Biochemist: The target is a cytochrome c domain-containing protein from an Acidobacteriota bacterium: MAQAAWLLLFIVWQAGAPPASTSSLDFDTFKSRVQPLLAEKRPGHARCITCHSTGTAFRLQRLPAGRTAYTDAESRKNFEAATRVVLPGVPLKSRLLTMPLAHEAGGTEFHPGGKHWESQDDPEWKALADWVRGTR

The starting design is a 91-residue minibinder: LIVIILIIITIIKIIIKRKELEKHQKILRKKEKEFKPKNPDISDEEFLKKRKKLLRENSGTIKATKKLEREVKINIKILIILITILILLLQ

Folding the sequences together gives this model.
Amino acid sequence: MAQAAWLLLFIVWQAGAPPASTSSLDFDTFKSRVQPLLAEKRPGHARCITCHSTGTAFRLQRLPAGRTAYTDAESRKNFEAATRVVLPGVPLKSRLLTMPLAHEAGGTEFHPGGKHWESQDDPEWKALADWVRGTR
Amino acid sequence: LIVIILIIITIIKIIIKRKELEKHQKILRKKEKEFKPKNPDISDEEFLKKRKKLLRENSGTIKATKKLEREVKINIKILIILITILILLLQ
Repeated sequence: MAQAAWLLLFIVWQAGAPPASTSSLDFDTFKSRVQPLLAEKRPGHARCITCHSTGTAFRLQRLPAGRTAYTDAESRKNFEAATRVVLPGVPLKSRLLTMPLAHEAGGTEFHPGGKHWESQDDPEWKALADWVRGTR
Repeated sequence: LIVIILIIITIIKIIIKRKELEKHQKILRKKEKEFKPKNPDISDEEFLKKRKKLLRENSGTIKATKKLEREVKINIKILIILITILILLLQ
């Protein structure tokens, strides 16, 4: 009886702890290093914001013709959206990084918006990964 | 005894569904690799049009993949429940 009670308490204690999500994703780094990549036109591709401003769960703010920058409020919304598709500290389990990465490089099998990066060595993909790792 | 049999059935079901999932994923990987717009200056609108066509042409495979992913997740949850029940029965 007593040994079973101790085992149950131990199991509950171990299973009930939420993951410590204290690694802060840095908003200023997101604004300066990550957000421009989401708005960038790459040869042979659509901008991330074109697909992700409508009809998707990862929802980014629109950037209408004639505007080249987001307001701070819009950047906050983009940041919040991005943090919902990231596992802080773990780039290769973060959908923000695996969906647009080629499968051969560790990305997902398929992405409706296409694969934007062919390698983890791409400086743009690295910038996203560095942000997720919590560097600065 | 009955719980052990159910665990074995659930494990077999997971294996079968994972094999079927891999087949559909392989098709989607091939379609992703084959997609290359000819014009590097392609507009966002034209790119979306081409991607939407690809999605329509493969909608059955995409839907099957999502269904199989969900089924695998459900069977893993069932397996965890069955293992928990077995542990409690061994008291």

How does it sit?

Structural biologist: Two helices and their connecting loop lie against a site made mostly of loops. The binder's first helix meets target Glu109, Phe110 and Lys115, while its second runs from target Lys41 and Arg47 across to Phe110. All structures and binding outcomes here are computed predictions, not measurements.

Biochemist: Take L1M/F47Y. Binder Leu1 has no steady contact, while Phe47 rests against target Gly44, His45, Ala46 and Gly113. Is recognition compromised?

Structural biologist: No, predicted recognition improves, making this the parent sequence. Tyr47 hydrogen-bonds to the target's Gly113 backbone and reaches its His116. Met1 stays uninvolved, so the added hydroxyl is the likelier cause, though the edits come together.

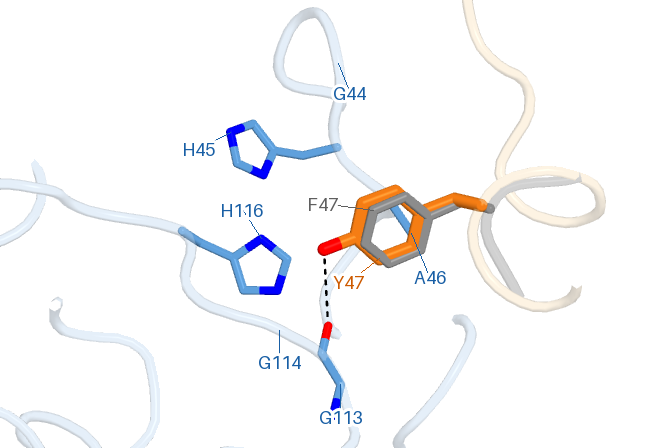
F47Y near target Gly44, His45, Ala46, Gly113 and His116, with the old side chain gray, the new one orange and target residues blue. Throughout, dashed lines are the polar contacts of just the one model drawn; only those that persist from model to model count as bonds in the text.

Biochemist: In S43W/I62D, binder Ser43 grazes target Lys41 and Ile62 leans on target Phe110. How does affinity change?

Structural biologist: Predicted affinity falls sharply, and no reliable pose emerges. Aspartate may suit the aromatic ring poorly, or tryptophan may crowd the loop.

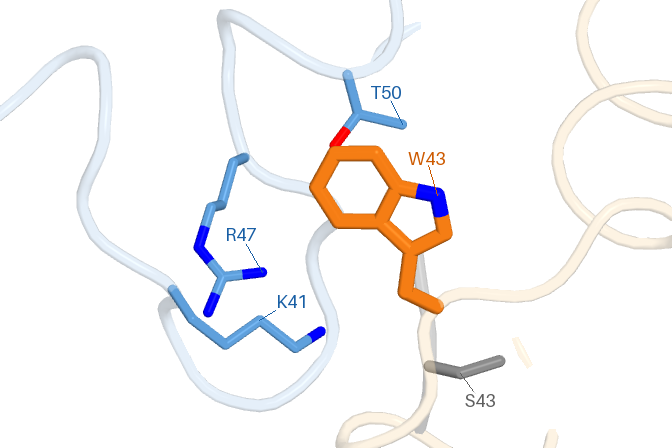
S43W beside target Lys41, Arg47 and Thr50.

Biochemist: Q25E/Y47I replaces binder Gln25, which touches target Glu109, and Tyr47, which spans target Gly44 and Gly113. Weaker or stronger?

Structural biologist: Weaker, in the prediction. Glu25 brings negative charge near the target's Glu109, and Ile47 retains only its His45 and Ala46. Repulsion and lost reach could both contribute.

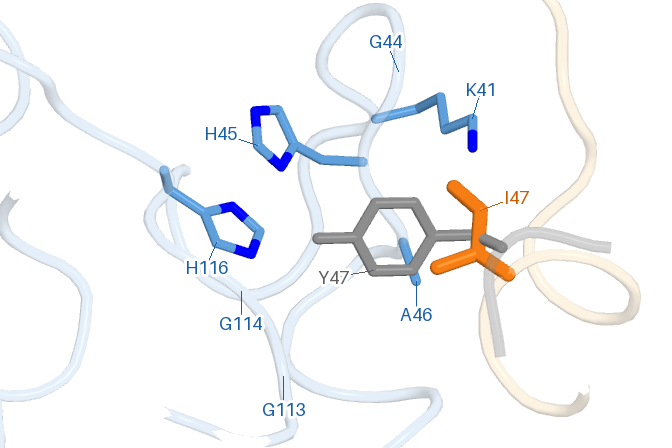
Y47I near target Gly44, His45, Ala46, Gly113 and His116.

Biochemist: What is the expected outcome of Q25A/Y47N, replacing the same neighbours of target Glu109 and Gly113?

Structural biologist: Probably diminished binding. Ala25 still touches target Glu109. Asn47 hydrogen-bonds to the target's Gly44 backbone and touches Ala46, but seems too short to bridge both loops.

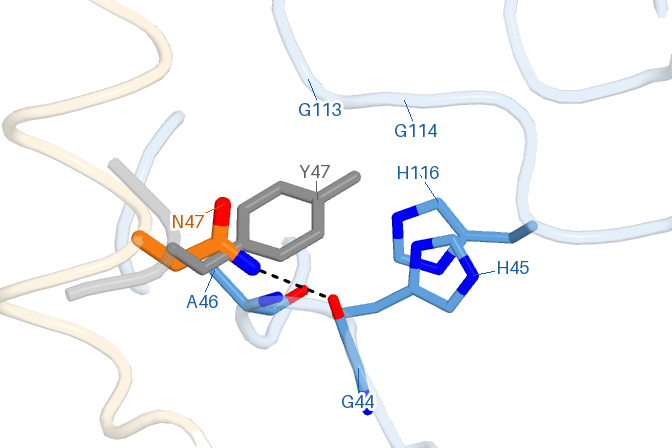
Y47N near target Gly44, Ala46 and Gly113.

Biochemist: Binder Pro40 shares a backbone hydrogen bond with target Gly44, and Tyr47 bonds to target Gly113. Would P40A/Y47H strengthen the grip?

Structural biologist: No, the modelled grip weakens. Ala40 preserves the backbone bond, but His47 touches only target His45 and Ala46. A smaller ring may not suffice, though losing proline's rigidity could also matter.

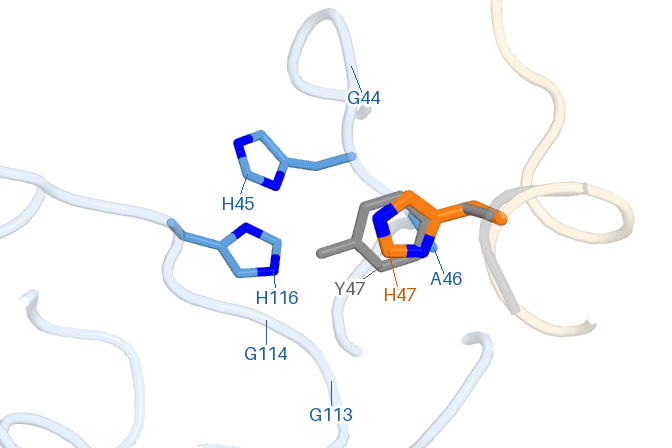
Y47H near target His45, Ala46 and Gly113.

Biochemist: I need a binder at least as good as the parent sequence. E32Y/P40D replaces that proline and binder Glu32, which touches target Phe110 and Lys115 and bonds to the His111 backbone. Does it qualify?

Structural biologist: No, it is predicted to fall far short. Asp40 keeps the backbone bond and touches target Pro43. Tyr32 lies against target Phe110 and Pro112 but loses His111 and Lys115, suggesting that packing cannot replace the carboxylate's interactions.

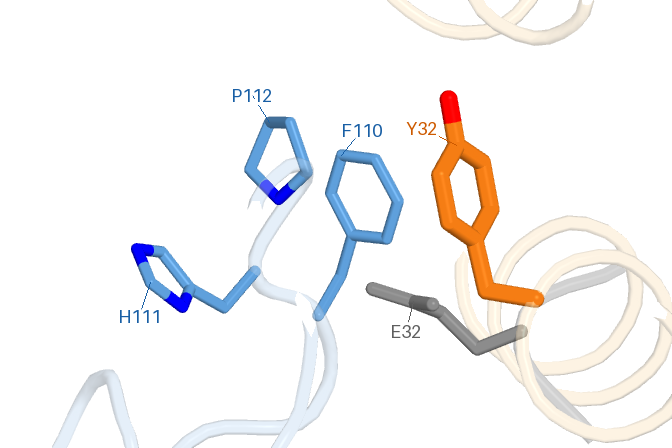
E32Y near target Phe110, His111 and Pro112, with the old binder laid onto the new pose.

Biochemist: E32D/K33L/S43F shortens that glutamate and replaces binder Lys33 and Ser43, which skim target Glu104 and Lys41, respectively. Does recognition suffer?

Structural biologist: Yes, predicted recognition is compromised. Asp32 keeps target Phe110 and His111 but misses Lys115, while Leu33 and Phe43 remain peripheral. Binder Leu48 also loses target Thr50 and Cys51, so shorter reach may be only part of the explanation.

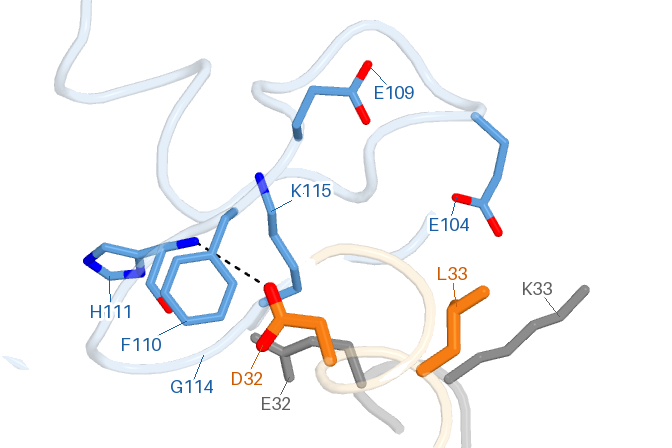
E32D and K33L near target Glu104, Phe110, His111 and Lys115.

Biochemist: E32K/L48E/R51K alters binder Glu32, beside target Lys115; Leu48, on target Thr50 and Cys51; and Arg51, bonded to the target's His111 and Pro112 backbones. What happens to affinity?

Structural biologist: It probably drops steeply. Lys32 retains only target Phe110, and Glu48 only Thr50. Lys51 touches target Cys51 and Pro112 without arginine's hydrogen bonds. Losing polar anchors on that loop is a plausible cause.

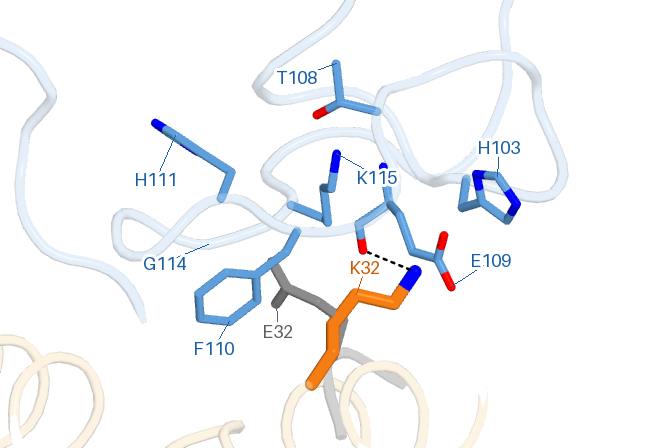
E32K near target Phe110, His111 and Lys115.

Biochemist: E32M/D44I removes binder Glu32 from beside target Lys115, along with Asp44, which forms salt bridges with target Lys41 and Arg47 and hydrogen-bonds to Thr50 and the Arg47 backbone. Stronger or weaker?

Structural biologist: Predicted to be much weaker, with no dependable pose. Neither replacement can complement those positive charges, which may explain it.

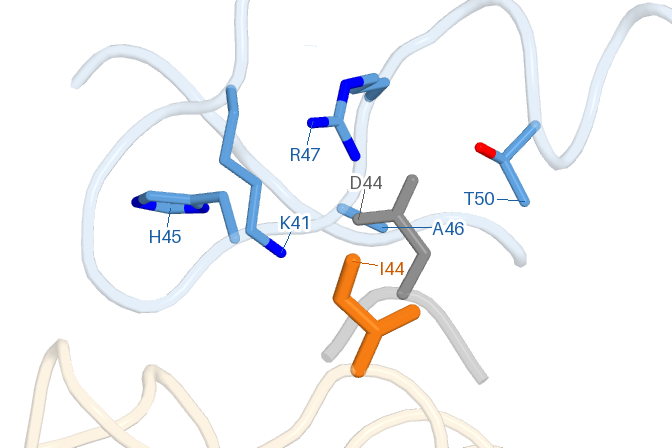
D44I near target Lys41, Arg47 and Thr50, with the variant laid onto the earlier design's pose.

Biochemist: D44E/Y47R lengthens the acid facing target Lys41 and Arg47 and replaces the tyrosine bonded to target Gly113. What should I expect?

Structural biologist: Probably greatly diminished binding. Glu44 keeps target Arg47 and Thr50 but loses Lys41, while the binder's new Arg47 bonds to target Gly44 instead of Gly113. The pose shifts and binder Pro40 and Ile42 lose their backbone bonds, suggesting that geometry matters alongside charge.

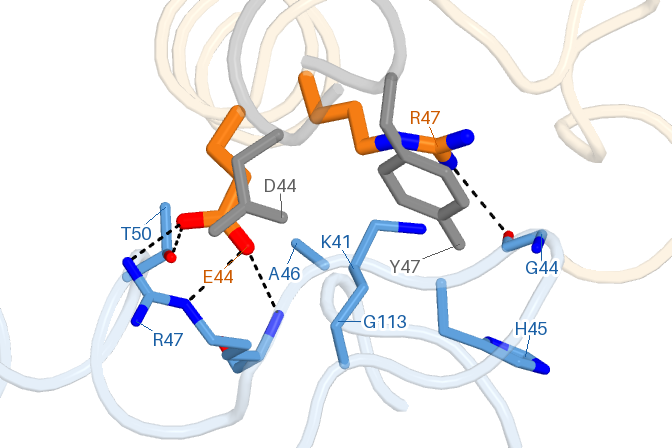
D44E and Y47R near target Lys41, Gly44, Arg47, Thr50 and Gly113.

Biochemist: Binder Pro37 brushes target Gly44, and Arg51 lies along target His111 through Gly114. Would P37A/R51D tighten the hold?

Structural biologist: No, the predicted hold loosens. Ala37 has no lasting contact, and Asp51 hardly reaches target Pro112. Aspartate cannot donate hydrogen bonds to backbone carbonyls as arginine can, which likely contributes.

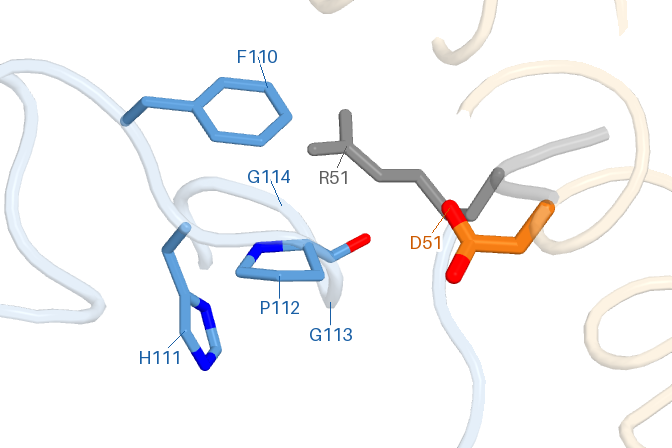
R51D near target His111, Pro112, Gly113 and Gly114.

Biochemist: In Q25K/L55M, binder Gln25 adjoins target Glu109, and Leu55 covers target Phe110 and Pro112. Does this variant at least equal the parent sequence?

Structural biologist: Yes, it roughly matches it in predicted binding, but isn't carried forward. Both replacements keep their partners, with no salt bridge from Lys25. Methionine seems an adequate hydrophobic substitute.

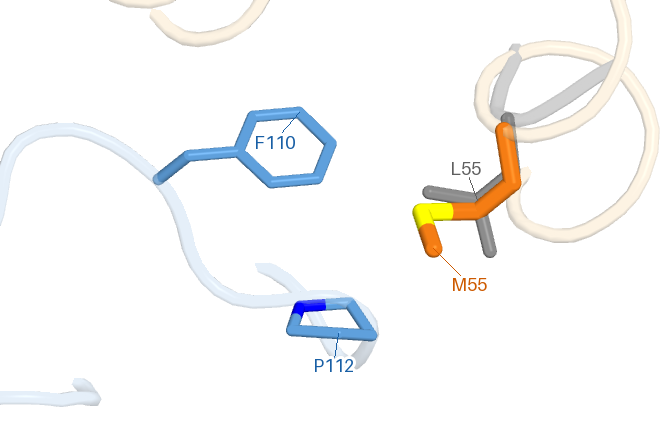
L55M against target Phe110 and Pro112.

Biochemist: Y47I/I62E changes the binder's contacts with target Gly113 and Phe110. Does that compromise recognition?

Structural biologist: Yes, modelled recognition declines. Ile47 again keeps only target His45 and Ala46. Glu62 still touches target Phe110, but binder Leu55 no longer does. Both lost reach and charge beside the ring could be responsible.

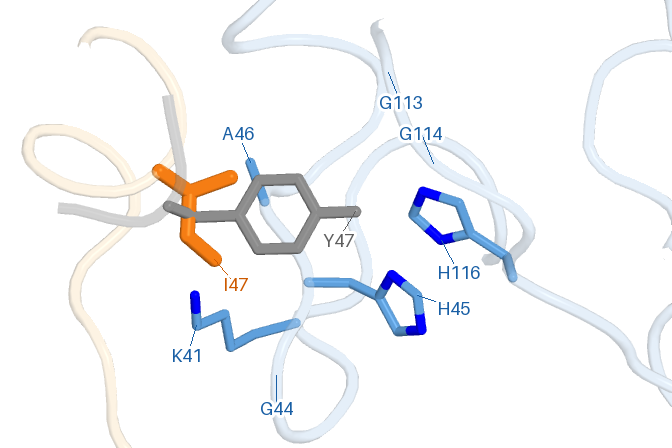
Y47I near target His45, Ala46, Gly113 and His116.

Biochemist: E32I/R51I replaces binder Glu32 and Arg51, both hydrogen-bonded to the target's His111 backbone. How does affinity respond?

Structural biologist: Predicted affinity is far lower. Ile32 touches only target Phe110, and Ile51 only Pro112. Hydrocarbon side chains presumably leave the loop's polar backbone unsatisfied.

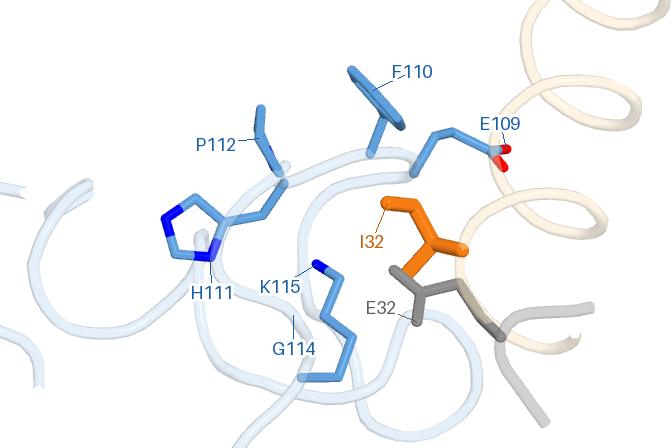
E32I near target Phe110, His111 and Lys115.

Biochemist: In E22K/L28W/L48M, binder Glu22 has no regular partner, Leu28 touches target Phe110, and Leu48 touches target Thr50 and Cys51. Weaker or stronger?

Structural biologist: Stronger, by prediction, and this becomes the parent sequence. Trp28 lies against target Glu109 and Phe110 and hydrogen-bonds to the Glu109 backbone. Met48 keeps target Cys51, and Lys22 stays uninvolved. Binder Arg29 gains a bond to target His103, while Glu32 trades target Phe110 and His111 for a bond to the Lys115 backbone. Tryptophan's broad ring and hydrogen-bond donor plausibly help, though no variant isolates it.

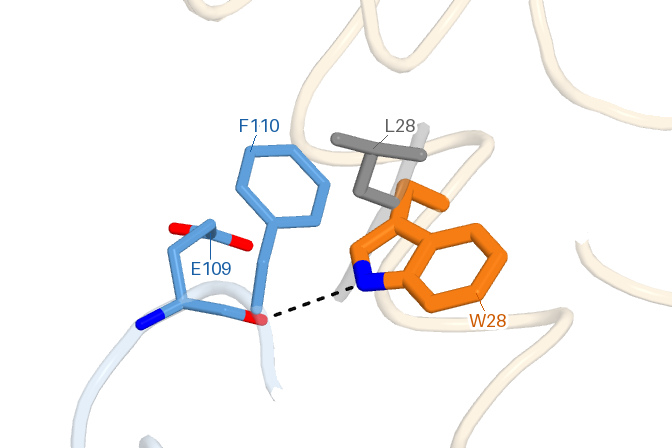
L28W against target Glu109 and Phe110.

Biochemist: Binder Ile42 touches target Gly44 and bonds through its backbone to Lys41, while Arg51 bonds to target His111 and Pro112. What is expected of I42L/R51L?

Structural biologist: Probably much poorer binding. Leu42 keeps the backbone bond but loses target Gly44. Leu51 merely touches target Pro112, and binder Trp28 and Glu32 lose their hydrogen bonds too. Arginine may help hold that whole loop in register.

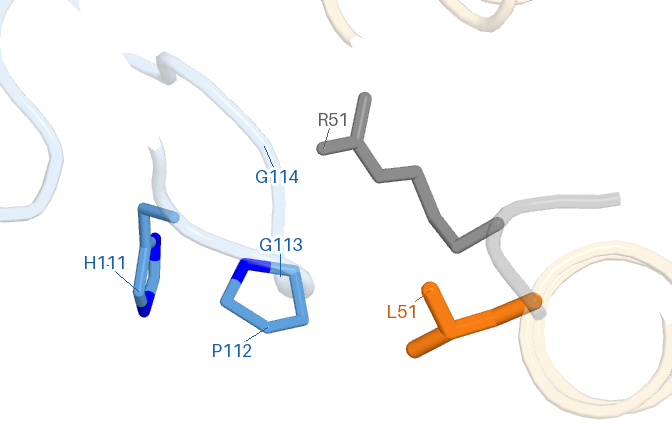
R51L near target His111, Pro112, Gly113 and Gly114.

Biochemist: Which design comes out best?

Structural biologist: The one carrying L1M/E22K/L28W/F47Y/L48M, predicted to bind far better than the start, with a confidently modelled interface: MIVIILIIITIIKIIIKRKELKKHQKIWRKKEKEFKPKNPDISDEEYMKKRKKLLRENSGTIKATKKLEREVKINIKILIILITILILLLQ

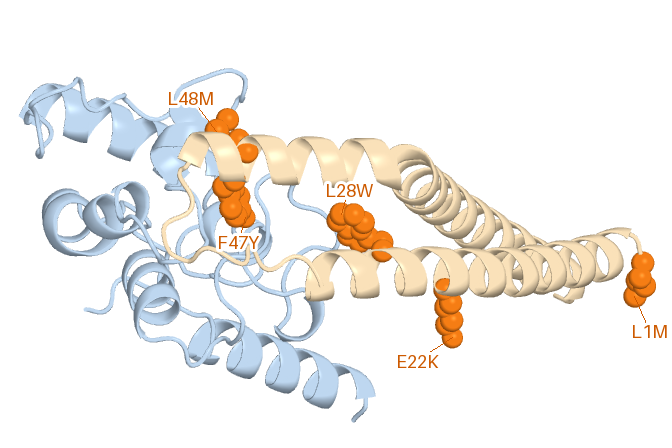
The final complex, with the target pale blue, the binder pale orange and side chains that differ from the start as orange spheres.

Biochemist: So what does this target want from a binder?

Structural biologist: The predictions favor hydrogen bonds to its loop backbones, supported by packing. On the binder, that means tyrosine at 47 reaching target Gly113, arginine at 51 for target His111 and Pro112, glutamate at 32 for target Lys115, and tryptophan at 28 against target Glu109 and Phe110. Binder Asp44 pairs with target Lys41 and Arg47, and binder Arg29 with target Glu109. Hydrophobic side chains suit binder positions 48, 55 and 62.

The predictions disfavor smaller residues or arginine at 47, acids at 62, and replacing Glu32, Asp44 or Arg51, even with the same charge. Because every variant combines edits, each individual preference remains an inference.